# Reading a Binder Interface, One Substitution at a Time

The target is a DUF3368 domain-containing protein from Bacteria.

Target sequence: MSVISNTTVISNFASIGQLDVLRQLFGSLAISTEVYHEIEVGLEEGYRFYEGIDQVMSPFSSDGWIQLTSMTDDQELRSFHEMPARLHRGESSCLAIARHRNWLLLTDDRNARQEAMRQGIRVSGSIGCLVLAVDQGISSLSEANIWLDEMIKQGYHSPVTDLTPLIQPR

Starting binder design: NKALEAFIAALESFYVPMKRESKKIEAVIGDDPEAKKELNEALAEIWNAGFKIAEKYADSLENELFREYAYSQIELVKDLAARQIQ

Folding the sequences together gives this model.
């Protein structure tokens, strides 16, 4: 139920105008203050697909479904400071929170996914979200494949180009 | 720890309304360069006053790990403020 994301998954869905798919999948989604800072840097650097994200973020909007979250205890901060140096602060903060709150982590970053697996943190990514959207009937397979193609055109380095083999027949 | 949670809540209570309300004012002003300059000067003064209070609050945290994190959060907000006012 509780889910935290770094910028990679958010940017892929935002870049194709489908950020609401994440709301439909999870109801709400956390980001850390470090991830929020990365998003604001990206806006200033011209990544316009983040425009309006405050309108869907609590506490900036009263009905926001993306929840701004901070590390608040000693175990989270110790984990944060012990993360491998190659991880960015946004990735490290999300890992620390996910570890100690037992939340699902969304990331496409290879280093963050590797660390999640090493620590036993549940992890998924943009492909996993697309597959889940099809499985839950939020999209058809053909729609999700169109979305994947659009993400790739926007710069997502996807491990696959077709979701069909990943969808289980029922 | 309640002390760090209280600091985080206080910092958010300052910067979230600052960011939200300043965006509303910017929308009203539009592209008037003189009005924008005056707004940015006033915002800088308000931001700086808030940072002084936040730093004093951070200094009051006895746990060194919490104090270090509190300062890192203030630095993130300072960067957000600087990017907002050009």
């Amino acid at each position: 139920m509780s889910v935290i994301s770094n910028t990679t998954v958010i940017s892929n869905f935002a870049s194709i105008g489908q950020l609401d798919v994440l709301r439909q999948l999870f109801g709400s989604l956390a980001i850390s203050t470090e991830v929020y800072h990365e998003i604001e840097v990206g806006l200033e650097e011209g990544y316009r697909f983040y425009e309006g994200i405050d309108q869907v973020m609590s506490p900036f909007s009263s009905d926001g479904w993306i929840q701004l979250t901070s590390m608040t205890d000693d175990q989270e901060l110790r984990s944060f400071h012990e993360m491998p140096a190659r991880l960015h602060r946004g990735e490290s903060s999300c890992l620390a929170i996910a570890r100690h709150r037992n939340w699902l982590l969304l990331t496409d970053d290879r280093n963050a996914r590797q660390e999640a697996m090493r620590q036993g943190i549940r992890v998924s990514g943009s492909i996993g979200c697309l597959v889940l959207a099809v499985d839950q009937g939020i999209s058809s397979l053909s729609e999700a494949n169109i979305w994947l193609d659009e993400m790739i055109k926007q710069g997502y380095h996807s491990p696959v180009t077709d979701l069909t083999p990943l969808i289980q027949p029922r | 720890n309640k002390a760090l949670e209280a600091f985080i809540a206080a910092l958010e209570s300052f910067y979230v309304p600052m960011k939200r309300e300043s965006k509303k004012i910017e929308a009203v002003i539009g592209d008037d360069p003189e009005a924008k300059k005056e707004l940015n000067e006033a915002l800088a003064e308000i931001w700086n006053a808030g940072f002084k209070i936040a730093e004093k609050y951070a200094d009051s945290l006895e746990n060194e790990l919490f104090r270090e994190y509190a300062y890192s959060q203030i630095e993130l907000v300072k960067d957000l403020a600087a990017r907002q006012i050009q």

Every structure and every verdict on binding below is computed by prediction; none has been measured in an experiment.

## 1. Y15W/F66R/S72E

What happens when the starting design, which is the current lead, takes Y15W on helix 1 together with F66R and S72E on helix 3?

The variant is predicted to be neutral, so the lead is unchanged. W15 gains contact with the target's Y36, F60 and L68, where Y15 had only marginal contact. R66 exchanges F66's contacts with D73, D74 and L77 for a salt bridge to D74, and E72 forms one with R89. Elsewhere, N1 and Q73 each lose a hydrogen bond, to T72 and T33. These losses may offset the new charge pairs, though the three substitutions cannot be separated.

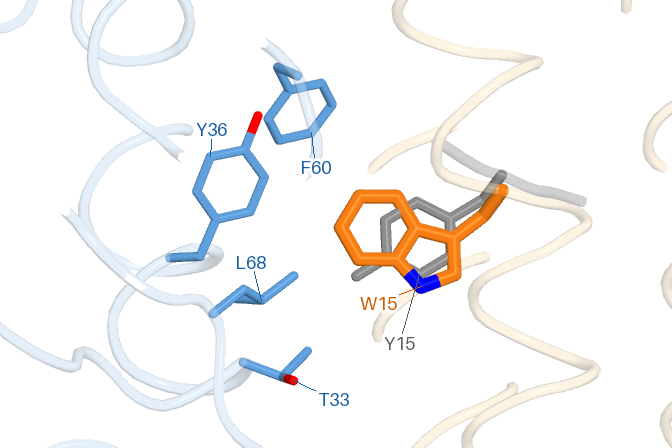
Y15W, with the old side chain in gray, the new one in orange and the target's T33, Y36, F60 and L68 in blue. Throughout, dashed lines are the polar contacts of just the one model drawn; the discussion ignores those that don't recur across predictions.

## 2. L65Y

L65 sits on helix 3 of the binder. How does the larger, aromatic tyrosine fare there?

L65Y is predicted to be deleterious, and the lead keeps its leucine. L65 rests against the target's L77 and R78. Y65 still touches R78 and reaches H81, but its contact with L77 is gone. A likely reason is that the bulkier, more polar side chain gives up a greasy contact that leucine makes well.

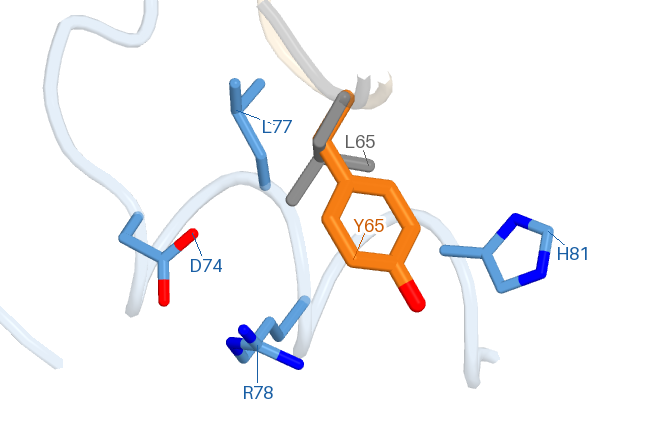
L65Y, shown with the target's D74, L77, R78 and H81.

## 3. L65R

What if the same leucine becomes a long, positively charged arginine?

This variant is predicted to bind about as well as the current lead, which stays as it was. R65 keeps the contacts with the target's L77 and R78 and adds a salt bridge to D74. It also brings its positive charge close to that of R78, and N1 loses its backbone hydrogen bond to T72. The attraction to D74 and the repulsion from R78 may roughly cancel.

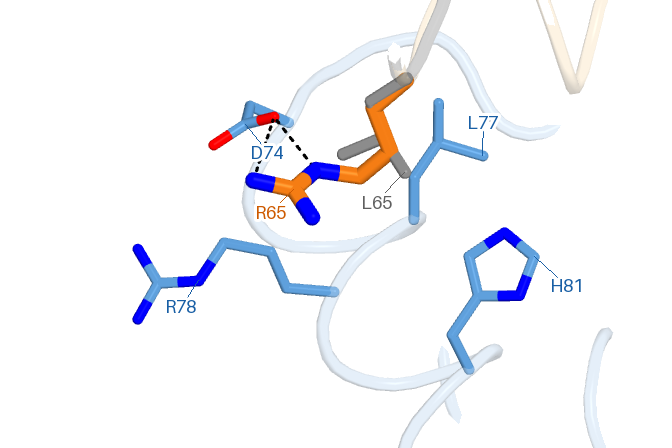
L65R, shown with the target's D74, L77, R78 and H81.

## 4. K19I/F66I/R83K

K19 lies on helix 1, F66 and R83 on helix 3. What do K19I, F66I and R83K do together?

They are predicted to diminish binding severely, and none is carried forward. K19 makes salt bridges to the target's E40 and D54 and a hydrogen bond to Y36; I19 keeps only the contact with F60. I66 has little left of F66's contacts with D74 and L77. K83 still touches E44 but loses the salt bridge and the contact with V41. The loss of charge pairing with an acidic patch is a plausible cause, but the variant does not show which substitution matters most.

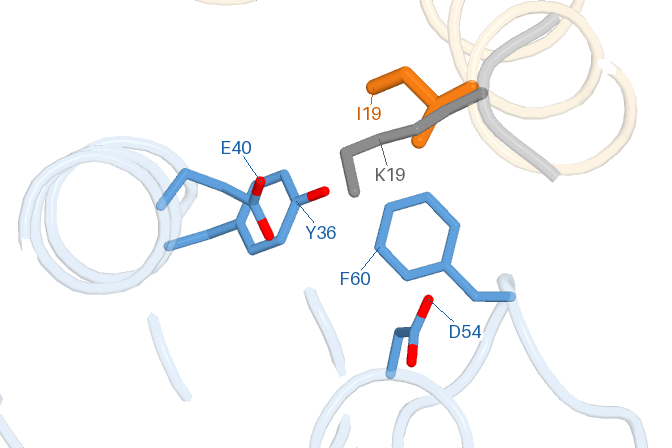
K19I, shown with the target's Y36, E40, D54 and F60.

## 5. Y69M

Y69 is on helix 3. Can methionine, which is flexible and greasy, take the place of this tyrosine?

Y69M is predicted to be strongly deleterious, so Y69 remains. The tyrosine hydrogen-bonds to the target's E34 and lies against M71 and L77. The model does not place the variant reliably at the site, so no contacts can be read for M69. Methionine has neither a ring nor a hydroxyl, and losing them may be what costs so much.

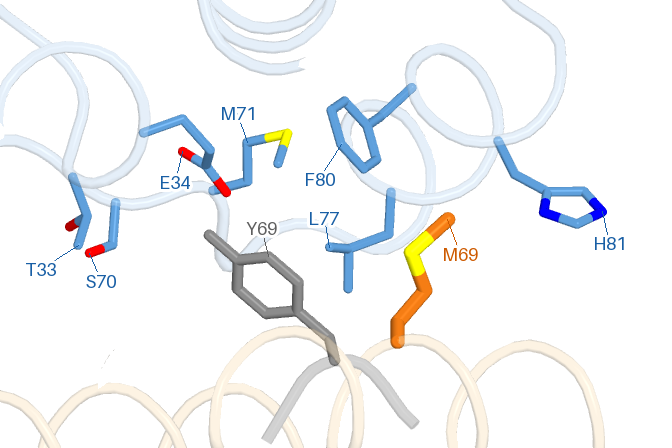
Y69M, shown with the target's T33, E34, S70, M71, L77, F80 and H81.

## 6. I46V

I46 sits on helix 2. Does trimming it to valine matter?

The variant is predicted to be harmless, neither better nor worse than the lead, which is kept. Neither I46 nor V46 has a lasting contact with the target. The one recorded change is elsewhere, where N1 loses its backbone hydrogen bond to T72. A small change between two greasy side chains away from the interface would be expected to do little.

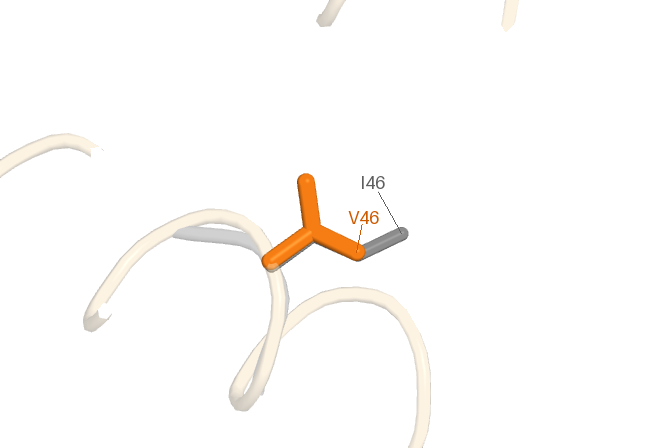
I46V, a position with no target residue close enough to be drawn.

## 7. L65E

Back on helix 3, what does a negative charge do at position 65?

L65E is predicted to bind worse than the current lead, and L65 stays. E65 still touches the target's L77, but the contact with R78 is lost, and no salt bridge to that arginine appears in its place. Glutamate probably pays for putting a charge against a greasy neighbor without gaining a partner, whereas R65 had D74 to pair with.

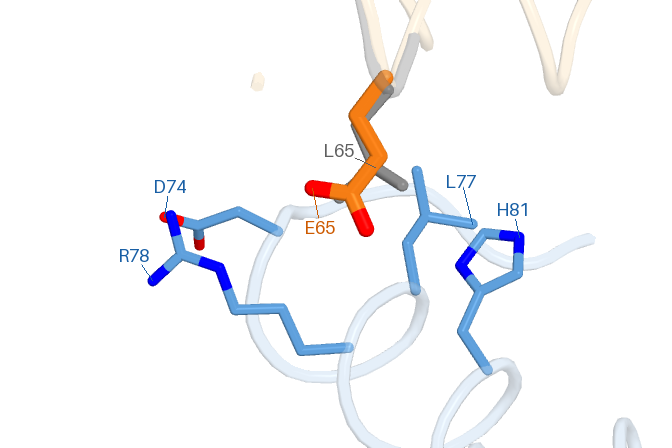
L65E, shown with the target's D74, L77, R78 and H81.

## 8. E12K/R20L/N63V

E12 and R20 are on helix 1, and N63 is in a loop. What follows from E12K, R20L and N63V together?

The prediction is strongly harmful, and all three are dropped. In the lead these residues make only slight contact: E12 with the target's L68 and S70, R20 with P59 and F60, N63 with D74. The variant has no dependable predicted placement on the target, so the contacts do not explain the result, and no single substitution can be blamed.

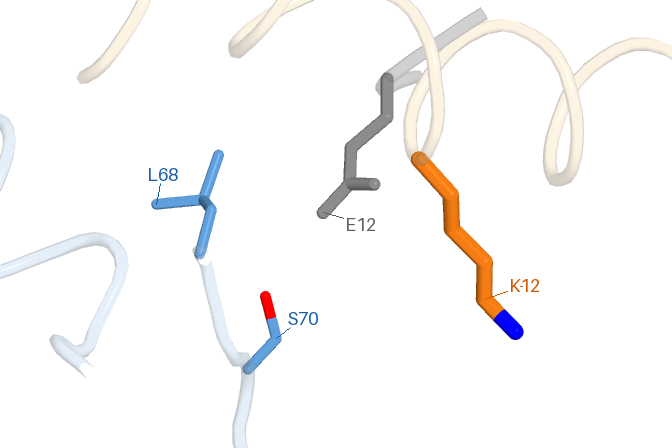
E12K, laid onto the earlier design's pose, with the target's L68 and S70.

## 9. R83E

R83 lies on helix 3. What if its charge is reversed?

R83E is predicted to be deleterious, and the arginine is retained. R83 touches the target's V41 and E44 and forms a salt bridge with E44. E83 instead places a negative charge near both E40 and E44, so repulsion is the likely reason. Nearby, D79 and L80 also lose their contacts with H37.

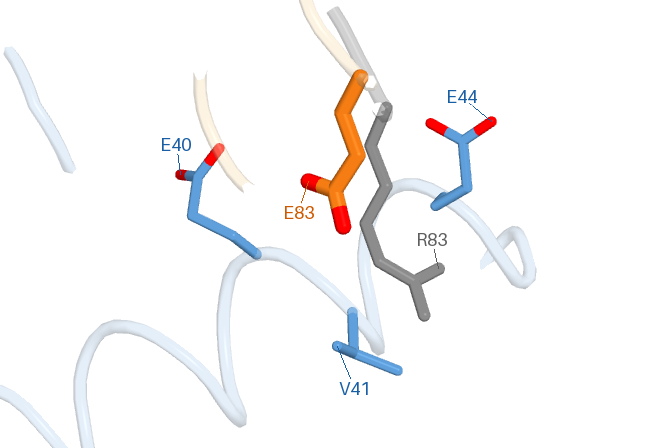
R83E, shown with the target's E40, V41 and E44.

## 10. P17A/M18L/F66H

P17 and M18 are on helix 1, F66 on helix 3. How does the variant with P17A, M18L and F66H compare?

It is predicted to bind better than the current lead and becomes the new lead, with all three substitutions carried forward. Positions 17 and 18 have no lasting target contact before or after. H66 replaces F66's contacts with the target's D73, D74 and L77 by a hydrogen bond to D74. Elsewhere, Y15 gains a hydrogen bond to Y36 and N1 one to D74, while L4 and I8 lose contacts. A polar ring may suit acidic D74 better than a greasy one, but the gain belongs to the three together.

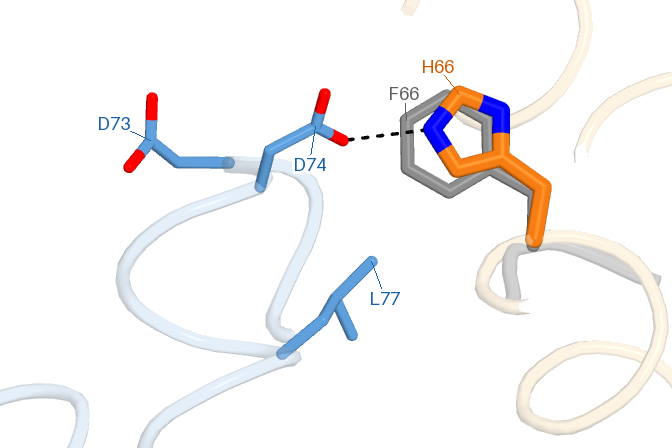
F66H, shown with the target's D73, D74 and L77.

## 11. E12Y

In this lead, E12 on helix 1 touches the target's P59 and L68. What does tyrosine do there?

E12Y is predicted to boost binding, and it joins the lead. Y12 reaches T33, Y36, F60 and L68, a broader set of contacts than E12 had. Y15 also shifts, now meeting E40 through contact and a hydrogen bond. A large aromatic side chain plausibly suits this mostly greasy surface better than a charged one.

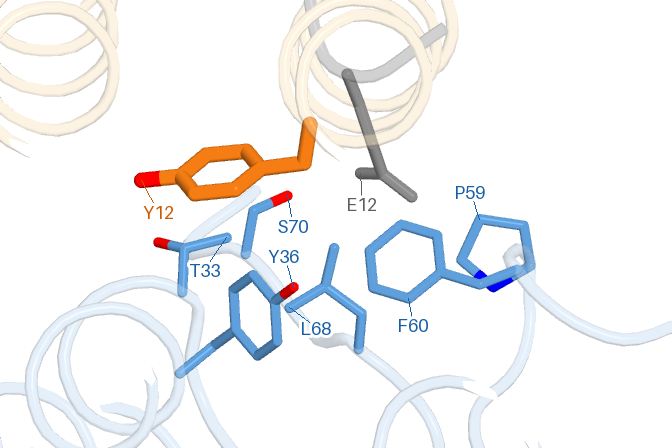
E12Y, shown with the target's T33, Y36, P59, F60, L68 and S70.

## 12. Y12R

Could arginine, also large but charged, serve at position 12?

Y12R is predicted to be strongly deleterious, and Y12 stays. R12 touches only the target's P59 and L68, losing T33, Y36 and F60. K19 gains a salt bridge to D54, but R20 loses its own to the same residue. The likely problem is a positive charge with no acidic partner on a largely greasy surface.

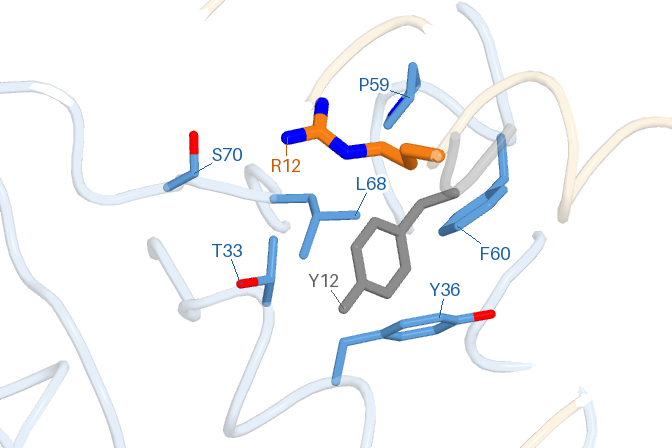
Y12R, shown with the target's T33, Y36, P59, F60, L68 and S70.

## 13. L80H

L80 sits on helix 3, against the target's H37 and E40. What does histidine change?

The variant is predicted to bind far worse, and the lead keeps L80. On contacts alone this is surprising: H80 still touches H37 and E40 and adds hydrogen bonds to H37 and E44. Losses occur elsewhere, including the hydrogen bond from D79 to H37 and the contact of L76 with E34. Perhaps a polar ring is costly where leucine sat, but the contacts do not settle it.

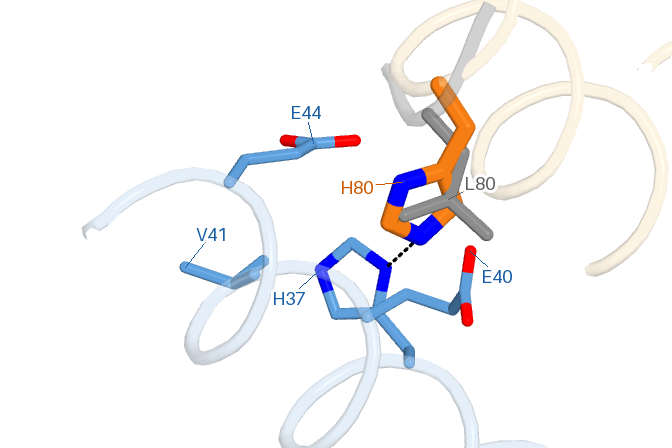
L80H, shown with the target's H37, E40, V41 and E44.

## 14. Y12H/Y69T/R83F

What if Y12H on helix 1 is combined with Y69T and R83F on helix 3?

The combination is predicted to be harmful, so none of it is kept. H12 touches the same four target residues as Y12, and F83 adds contact with E44 to that with V41. T69, however, keeps only L77, losing S70, M71 and a hydrogen bond to the M71 backbone. The smaller side chain at 69 is a reasonable suspect, though not an isolated one.

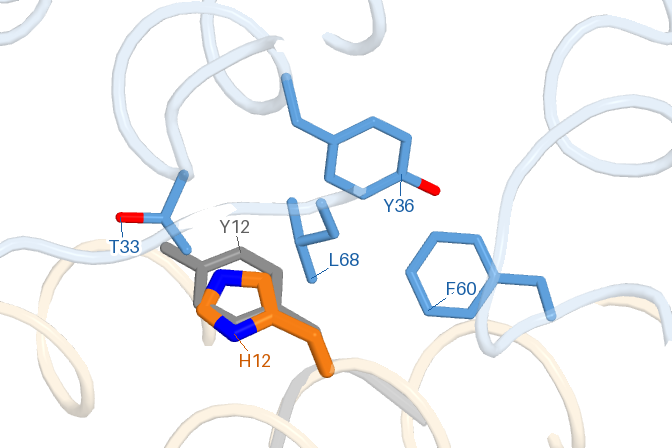
Y12H, shown with the target's T33, Y36, F60 and L68.

## 15. L65G/Q73Y/R83K

All three positions here are on helix 3. What is the effect of L65G, Q73Y and R83K?

Together they are predicted to be severely deleterious, and the lead stands. G65 has only a faint contact with the target's L77, in place of L65's contacts with D74 and R78. Y73 touches T33 and E34 but keeps a hydrogen bond only to E34, where Q73 bonds to both. K83 trades V41 for E44. Glycine's missing side chain may contribute, but the shares cannot be divided.

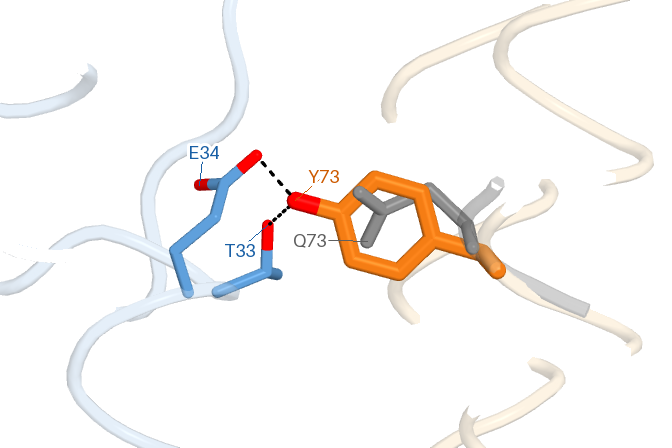
Q73Y, shown with the target's T33 and E34.

## 16. Y15K/V16P/L80Q

Y15 and V16 are on helix 1, L80 on helix 3. How do Y15K, V16P and L80Q fare?

This variant is predicted to diminish binding greatly, and it is set aside. K15 forms salt bridges with the target's E40 and D54 but loses contact with Y36. P16 keeps F60 and loses D54; Q80 keeps E40 and loses H37. K19 and R20 each lose a salt bridge, to E40 and D54. The new lysine may simply compete for acids that are already paired.

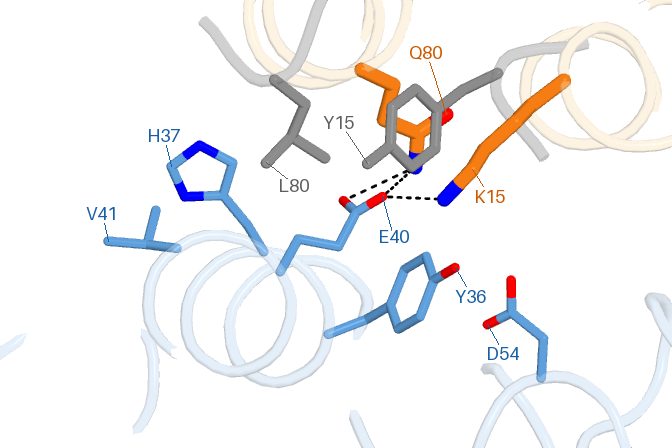
Y15K and L80Q, shown with the target's Y36, H37, E40, V41 and D54.

## 17. K19R

Does it matter which positively charged residue occupies position 19 on helix 1?

K19R is predicted to be neutral, so K19 remains. R19 keeps the salt bridge to the target's E40 and adds one to D54, while Y15 loses contact with Y36. Since the positive charge is preserved, a similar result is unsurprising.

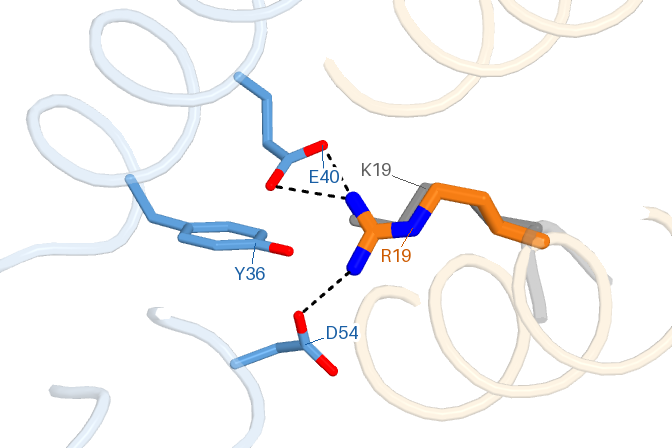
K19R, shown with the target's Y36, E40 and D54.

## 18. N63D

N63, in a loop, hydrogen-bonds to the target's D74. What if it becomes aspartate?

N63D is predicted to be harmless, and the lead does not change. D63 loses the hydrogen bond and sets a negative charge near that of D74, which would suggest some harm. The contacts do not explain why none appears; this edge contact may count for little.

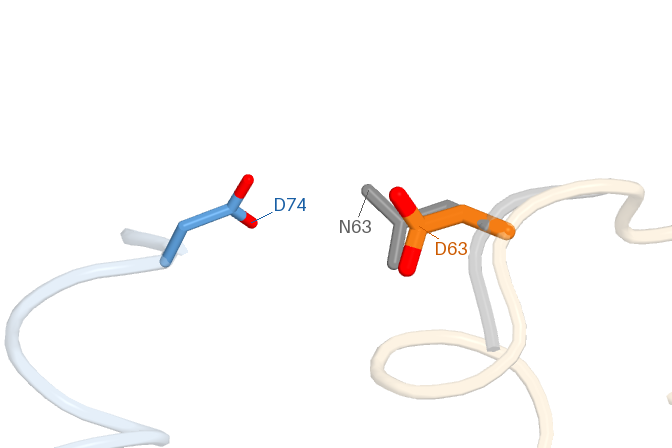
N63D, shown with the target's D74.

## The overall best

The best design is the start plus E12Y/P17A/M18L/F66H, and it is predicted to bind better than the start.

Final binder design: NKALEAFIAALYSFYVALKRESKKIEAVIGDDPEAKKELNEALAEIWNAGFKIAEKYADSLENELHREYAYSQIELVKDLAARQIQ

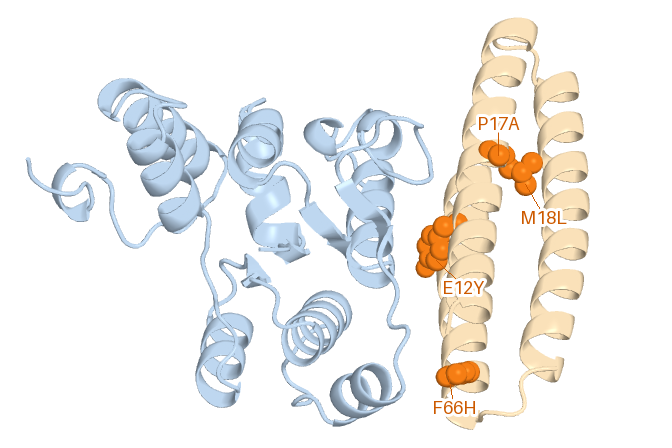
The whole final complex, with the target in pale blue, the binder in pale orange and the side chains that differ from the start as orange spheres.

## What this target wants from a binder

The predictions favor a large aromatic at position 12, against the target's T33, Y36, F60 and L68. Tyrosine beats glutamate and arginine there; histidine was tried only in company. Position 69 favors tyrosine beside M71 and L77: methionine fails alone, and threonine fails in a combination.

Position 80 favors leucine over histidine, with glutamine doubtful because it came with other substitutions. Position 65 accepts leucine or arginine, but not tyrosine or glutamate.

The target's acids, E40, E44 and D54, favor positive charge opposite them. Lysine and arginine are equivalent at 19, and arginine beats glutamate at 83. Near D74, histidine at 66 belongs to an improved combination, so its own share is unproven.

What to avoid, then, is negative charge facing E40 and E44, a charge without a partner on the greasy surface, and the loss of the ring at 69. Added contacts alone are no guarantee, as L80H shows.